# Design review: a minibinder against bacterial peptide deformylase

Peptide deformylase is the bacterial enzyme that removes the formyl group from newly made proteins. The site considered here combines an exposed strand edge, the adjoining face of a sheet and several polar loops.

Target sequence: MDILLLGNELLRQKAETVRKIGPGYIKIASDLIQALHDGDGVGLAGPQVGFMERIFAVHIHGDEARIFINPSIIETSQDTIKYEEGCLSIPGYYADVVRPKTIKIQAWNEKGRPFTLEASGMLARVIQHEYDHLDGTLFIDHISEAKRKRIIEKMEKAAVAKAKDKSAAPGIPERKA

Starting binder, 70 residues: QYIKDGLRYPPYNEEYEPYYKEMIEVYKELIRDLDPGEVELRAEWELFLKNIEDAYEIQLIQKARLEAAQ

Backbone model:
């Protein structure tokens, strides 16, 4: 799966609800996990690979890989924490983002089984980051407008340059294939 | 609003309201069409439906409070 970069319109669209889980979702889940590993990331959402359904994968070092289909965050803590975030779709740019420390989320796994998870720490952080992608929200939406605009300009210039250089995207082999 | 174990319902967000409403209909459909023998799965989906209905109702309450404060 090719990871889409900032500037691609799909990253700003809402993902569709999964109405029926079939056997193909085990492969989609496996492909998402492989793509996040290949990019040296800890999470990846369907929209980031052009799969416009409400699915994301999370795999934090030392924890199990987790698939979330039709996720709903149903509770959040009042307490928040600042943490530096990055995104495989915005390579090389990082910023502090304030988010709730703790969440409660319900979802389906790749086998269609429902589960509920109370998460804190890094797990809660990554889940909330990936959850935003399903509604077309990027972590740069939580930082100053000036810094966001600067990142967008740099990424758009880099995307144009890499589209002209066939060898420029290791981990994103071809954007238009 | 009720706080359980330090957790609260998410703050009002106009993106969440329509998504919760959609998921309520999705779970109602899934529960309606579920084979009667799937007792455990029915109970899990009924719990998910209740949780989303509660979150949706709180979104509407928070929305009304914001509108009344203007």
């Amino acid at each position: 799966m090719d990871i889409l970069l900032l500037g691609n319109e799909l990253l700003r669209q809402k993902a569709e609800t999964v109405r029926k889980i079939g056997p193909g979702y085990i492969k989609i889940a496996s492909d998402l996990i492989q793509a996040l590993h290949d990019g040296d990331g800890v999470g990846l959402a369907g929209p980031q690979v052009g799969f416009m359904e409400r699915i994301f994968a999370v795999h934090i070092h030392g924890d199990e890989a987790r698939i979330f289909i039709n996720p709903s965050i149903i509770e959040t803590s009042q307490d928040t924490i600042k943490y530096e975030e990055g995104c495989l779709s915005i390579p090389g740019y990082y910023a502090d983002v304030v988010r709730p420390k703790t969440i409660k989320i319900q979802a389906w796994n790749e086998k269609g089984r429902p589960f509920t998870l109370e998460a804190s720490g890094m797990l809660a952080r990554v889940i909330q980051h990936e959850y935003d992608h399903l509604d077309g929200t990027l972590f740069i939406d939580h930082i100053s407008e000036a810094k966001r605009k600067r990142i967008i300009e740099k990424m758009e210039k880099a995307a144009v340059a890499k589209a002209k250089d066939k060898s420029a995207a290791p981990g994103i082999p071809e954007r238009k294939a | 609003q009720y706080i359980k174990d330090g957790l609260r319902y998410p703050p009002y967000n106009e993106e969440y309201e329509p998504y919760y409403k959609e998921m309520i209909e999705v779970y109602k459909e899934l529960i309606r069409d579920l084979d009667p023998g799937e007792v455990e799965l029915r109970a899990e989906w009924e719990l998910f439906l209740k949780n989303i209905e509660d979150a949706y109702e709180i979104q509407l309450i928070q929305k009304a409070r914001l509108e009344a404060a203007q």

All structures and outcomes here are computed predictions of the interface, and none has been checked by experiment.

In the starting design, the binder's second strand pairs with the target backbone at T76. Its first helix runs past target K14, T17, R19 and W108, while its second helix covers target Q106 and P114. Every mutation is in the binder, and each mutant is built on and compared with the current lead, initially the starting design.

## The first helix and the strand edge

E22T with Y27V is predicted to be tolerated, with no real gain, so the starting design stays. In the first helix, T22 rests against target T17 but lacks the glutamate's hydrogen bond to it and salt bridge to target R19. V27 hardly reaches target W108, which the tyrosine both touches and hydrogen bonds. New packing of binder M23 against W108 may offset part of the loss.

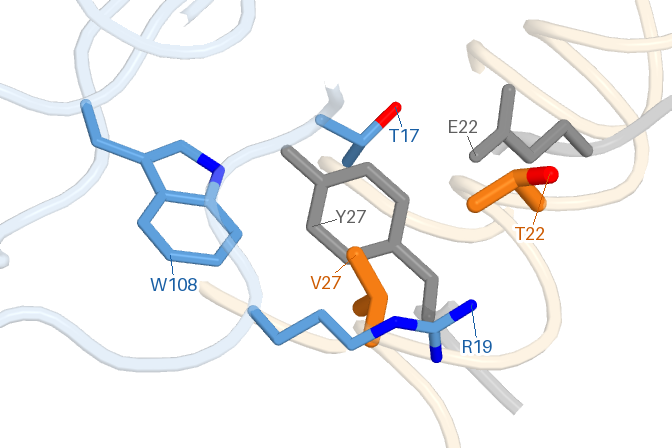
E22T and Y27V beside target T17, R19 and W108, with old side chains in gray, new ones in orange and target residues in blue. Each close-up shows one of several predicted models, with close polar atoms joined by dashes; only those that persist from model to model count as bonds in the text.

With R8V and I52Q, the modelled interaction gets stronger, and this mutant becomes the current lead. Valine, which generally suits strands, keeps the backbone pairing with target T76 while giving up a hydrogen bond to target Q78. In the second helix, Q52 replaces nonpolar contact with target S72 by hydrogen bonds to S72 and Q106, plausibly a better match for that polar patch. Either mutation could account for the gain.

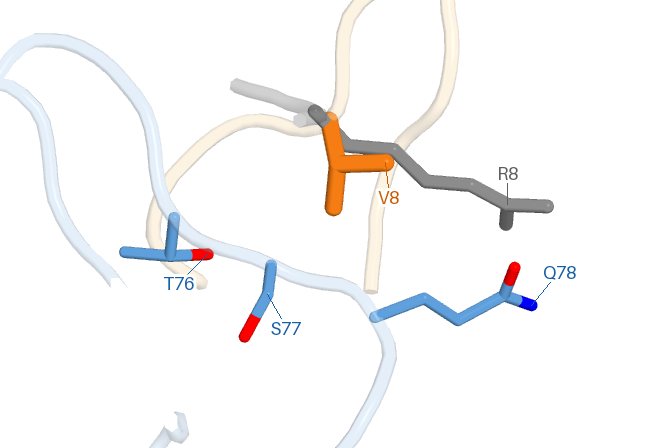
R8V alongside target T76, S77 and Q78.

The combination of V8W, E44M and N51Y is predicted to be severely damaging and is dropped. Binder W8 and M44 keep their predecessors' contacts, but Y51 loses the asparagine's hydrogen bond to target Q106. The backbone of binder F48 also loses its bond to Q106, and binder W45 leaves target W108. The large ring at 51 may displace the second helix, although its effect is not isolated.

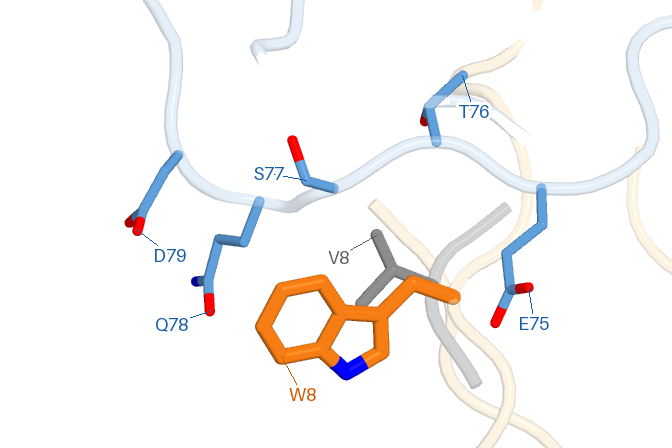
V8W against the target segment from E75 to D79.

## The two helices and the target's loops

Pairing L41V with F48L is predicted to impair binding, so the current lead stands. Both mutations shrink hydrophobic side chains on the second helix. V41 no longer holds contact with target P114, and L48 misses target F115. Binder E44 trades its P114 contact for a salt bridge to target R113, which apparently does not repay the lost packing.

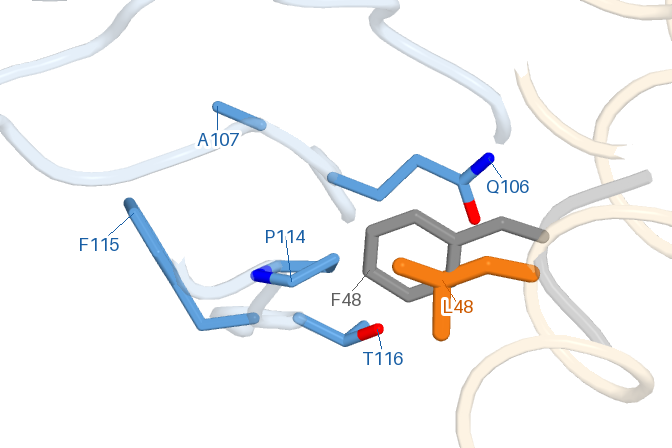
F48L near target Q106, P114 and F115.

E15K alone is predicted to be advantageous and is carried forward. The original first-helix glutamate forms a salt bridge with target K14, but also sits close to the like charge of target D135. Lysine instead hydrogen bonds to the D135 backbone and to target T137. These bonds and the relief of repulsion seem to outweigh the lost bridge.

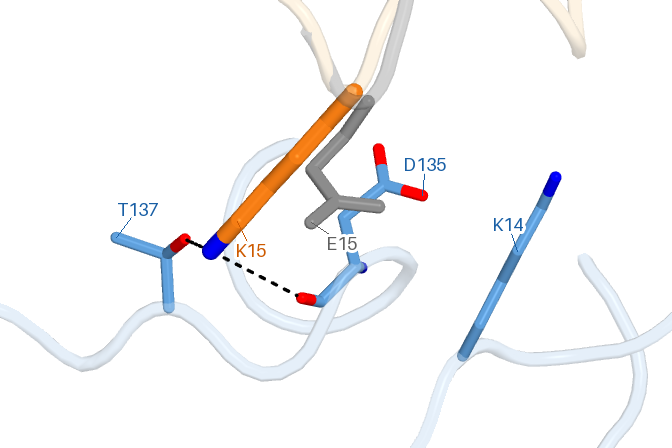
E15K among target K14, D135 and T137.

The modelled interaction gets weaker with V26M and L41F, and neither is kept. On the first helix, valine touches both target R19 and W108, whereas methionine touches only W108. Binder E22 also loses its packing against R19. F41 adds target R113 to its P114 contact, so the cost may lie around R19, though the two mutations are not separated.

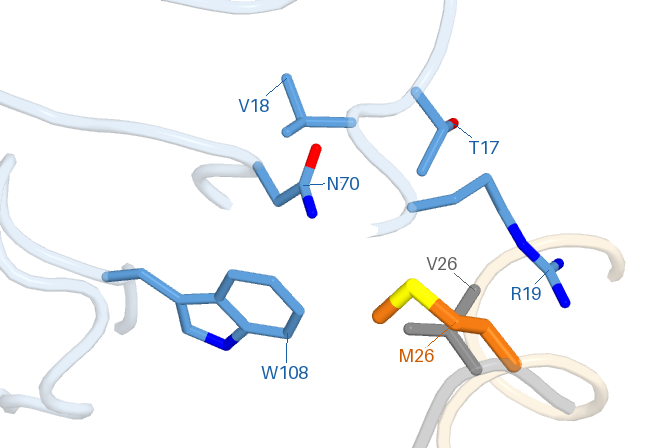
V26M with target R19, N70 and W108.

A mutant carrying D5N and N51Q is predicted to bind more weakly and is set aside. Binder loop position 5 has no stable target contact in either form. Q51 still meets target I74 and hydrogen bonds to target Q106, yet binder F48 loses its backbone bond to Q106 and binder W45 loses target W108. The same losses accompany N51Y, suggesting that a residue larger than asparagine disturbs its neighbours.

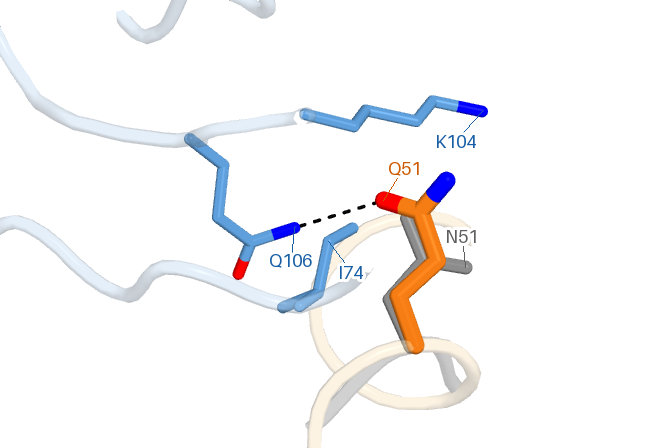
N51Q next to target I74, K104 and Q106.

Y20T together with E22D is predicted to be damaging, leaving the current lead in place. Threonine forfeits the tyrosine's hydrogen bond to the backbone of target I73. The shorter D22 keeps the polar bonds to target T17 and R19 but no longer packs against either, and binder K15 loses its bond to target T137. This pair alone cannot show which loss matters.

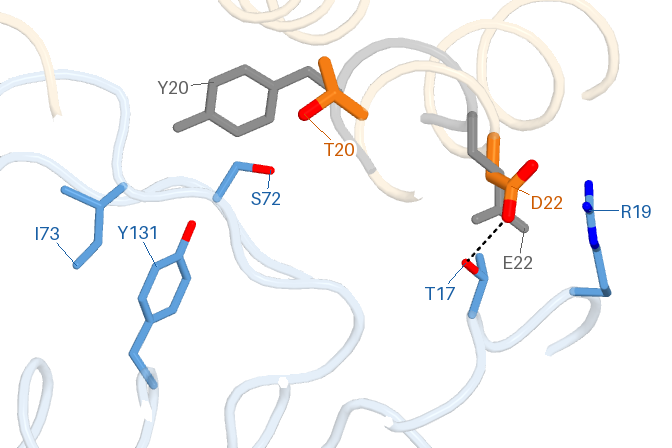
Y20T and E22D with target T17, R19 and I73.

## The paired strand and the sheet face

L7K, P11A and Q52T are together predicted to improve binding, and all three enter the current lead. On the binder strand, leucine only grazes target E75, whereas lysine lies against it and forms a salt bridge. A11, like the proline, has no lasting target contact. T52 keeps the hydrogen bond to target Q106 but not the one to S72. Charge pairing is a plausible explanation, though it is not tested alone.

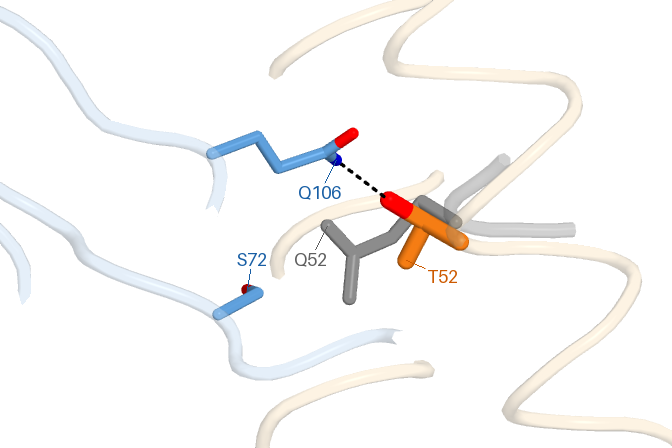
Q52T beside target S72 and Q106.

Combining P10I, L30K and E44Y weakens the modelled interaction, and the mutant is discarded. Binder I10 still touches target I73, and Y44 still touches target P114. The clearest change is on the first helix, where leucine's packing against target W108 gives way to a glancing lysine contact. That loss may be responsible, as may the extra flexibility of a loop without its proline.

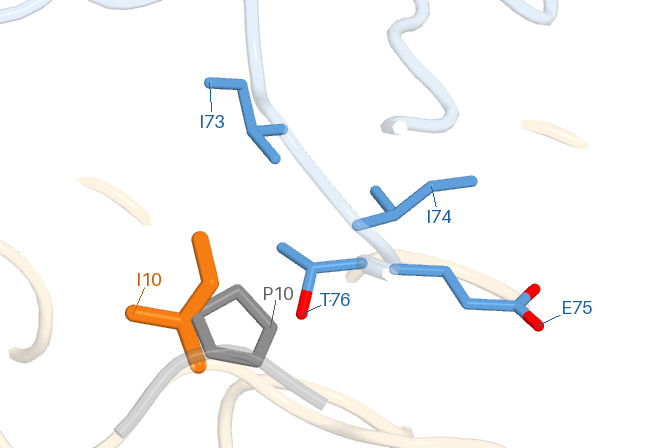
P10I along target I73, I74, E75 and T76.

F48H is predicted to be tolerated but brings no clear benefit, so phenylalanine stays. Histidine preserves the contacts with target Q106, P114 and F115, loses A107, and adds hydrogen bonds to target T116 and the F115 backbone. A polar ring of similar size appears to make an even trade here.

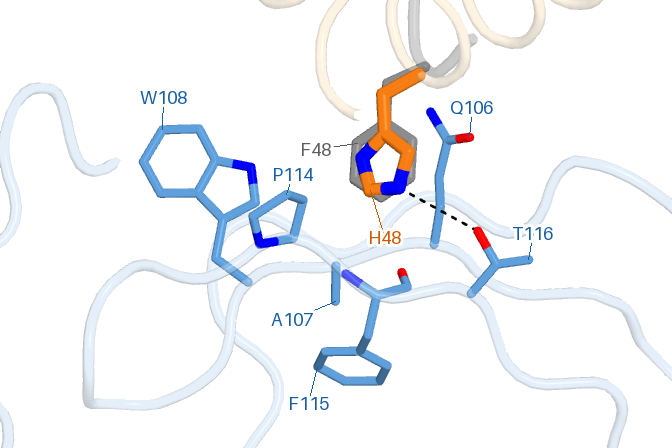
F48H over target Q106, P114, F115 and T116.

With V26E and W45Y, predicted binding is greatly impaired, and the current lead is retained. The mutant cannot be placed reliably on the target, so its contacts are unknown. In the current lead, both V26 and W45 lie against target W108, and W45 also covers target P114. Adding a charge and shrinking a ring may together disrupt this hydrophobic cluster.

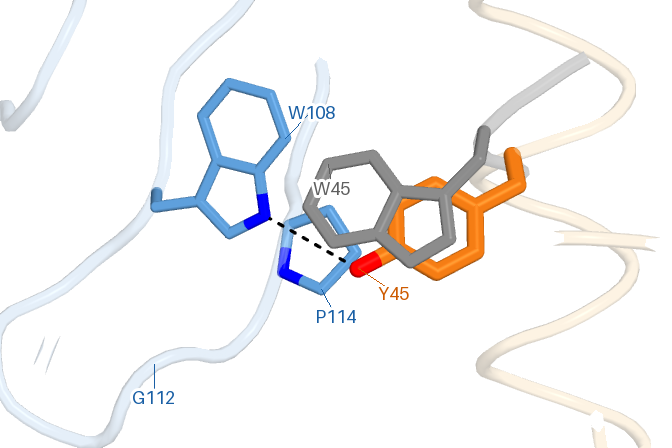
W45Y with target W108, G112 and P114.

The triple mutant Y20A, E44S and I58A strengthens the modelled interaction and becomes the current lead. A20 gives up the hydrogen bond to the backbone of target I73, S44 still touches target P114, and position 58 makes no steady contact before or after. Binder P10 gains target I74 and T76, and binder Y19 gains target N70, so smaller side chains may let the binder settle differently. The I73 bond looks dispensable, which casts some suspicion on E22D in the earlier pair.

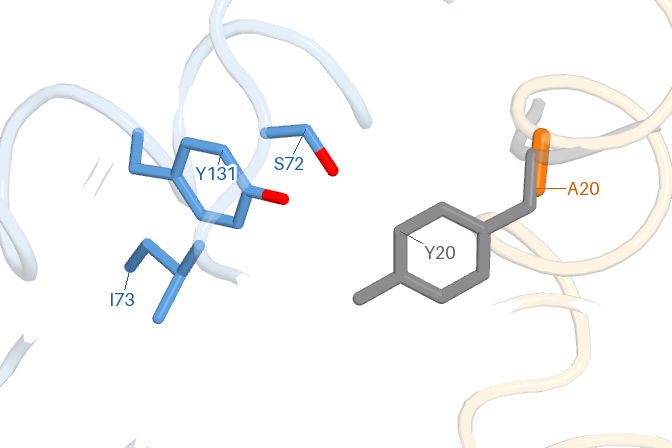
Y20A near target S72, I73 and Y131.

Introducing K7Y, P18E and F48I is predicted to be damaging, and none is adopted. Y7 gains a hydrogen bond to the backbone of target I74 but removes the positive charge beside target E75. First-helix position 18 only brushes target K14 either way. I48 loses target A107 and F115, echoing F48L and suggesting that a branched aliphatic side chain covers this surface less well than a ring.

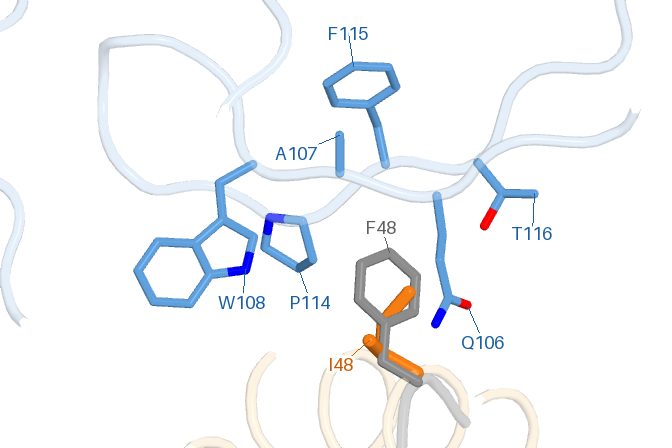
F48I facing target Q106, A107, P114 and F115.

## The rim and the hydrophobic centre

E29D leaves predicted binding essentially unchanged and is not carried forward. The first-helix glutamate scarcely reaches target R19, and the shorter aspartate has no stable contact, so there is probably little to lose.

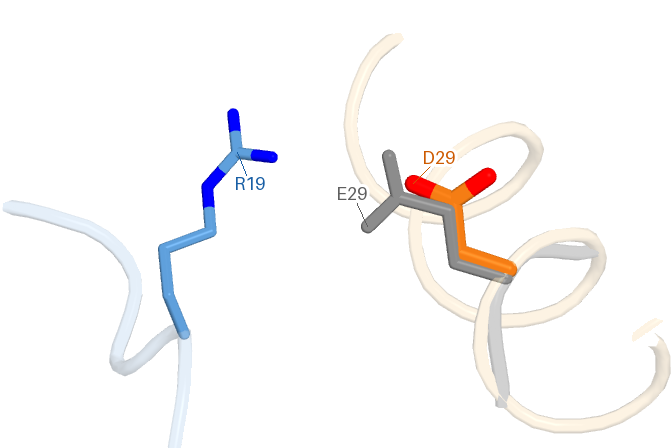
E29D and target R19.

Q1T is predicted to be tolerated, about level with the current lead, which keeps its glutamine. At the binder's N terminus, faint contacts with target S77 and Q78 become firmer packing against Q78, with no evident benefit.

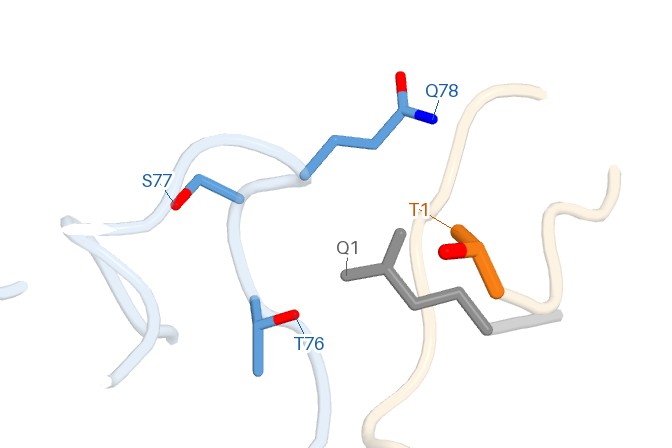
Q1T beside target T76, S77 and Q78.

The modelled interaction gets much weaker with Q1L, I3Q and F48W, and the mutant is rejected. L1 gains contact with target Q78 as Q3, on the first strand, largely loses it. W48 keeps the phenylalanine's contacts and extends to target W108, while binder V26 loses its packing and binder Y27 its hydrogen bond there. The larger ring may crowd the first helix, although the other mutations could contribute.

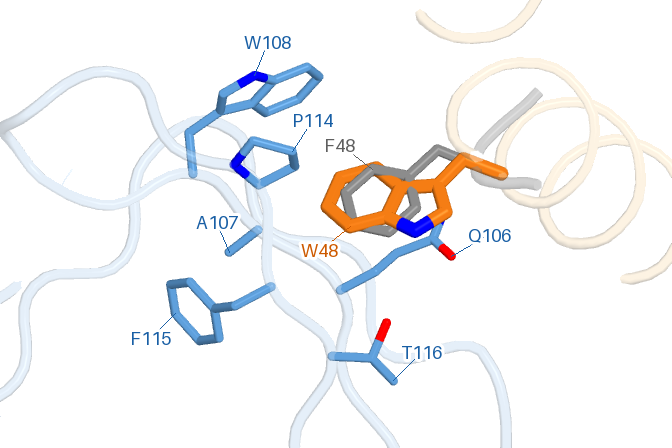
F48W among target Q106, W108, P114 and F115.

## The whole interface

The best design is the lead established by Y20A, E44S and I58A, which also carries L7K, R8V, P11A, E15K and I52T relative to the start. Its predicted binding is far stronger than the starting design's, and its interface is modelled with confidence.

Final sequence: QYIKDGKVYPAYNEKYEPYAKEMIEVYKELIRDLDPGEVELRASWELFLKNTEDAYEAQLIQKARLEAAQ

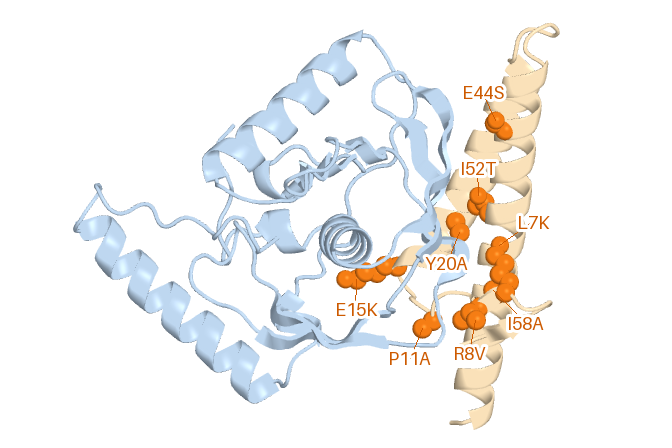
The final complex, with the target in pale blue, the binder in pale orange and side chains that differ from the start as orange spheres.

The predictions favor a hydrophobic cover over target W108 and P114, supplied by binder V26, Y27, L30, L41, W45 and F48. Position 48 does best with a medium-sized ring, either phenylalanine or histidine. Nearby, compact polar residues at binder 51 and 52 hydrogen bond to target Q106.

Around this centre, they favor backbone pairing with target T76 through a residue such as V8, lysine at binder 15 beside target D135 and, less certainly, lysine at binder 7 beside target E75. Binder E22 suits target T17 and R19 but is not indispensable, and positions 20 and 44 can be small. The models argue against an acid facing target D135. On the evidence of combined mutations, they also disfavor charges at binder 26 or 30, larger residues at 51, and leucine, isoleucine or tryptophan at 48.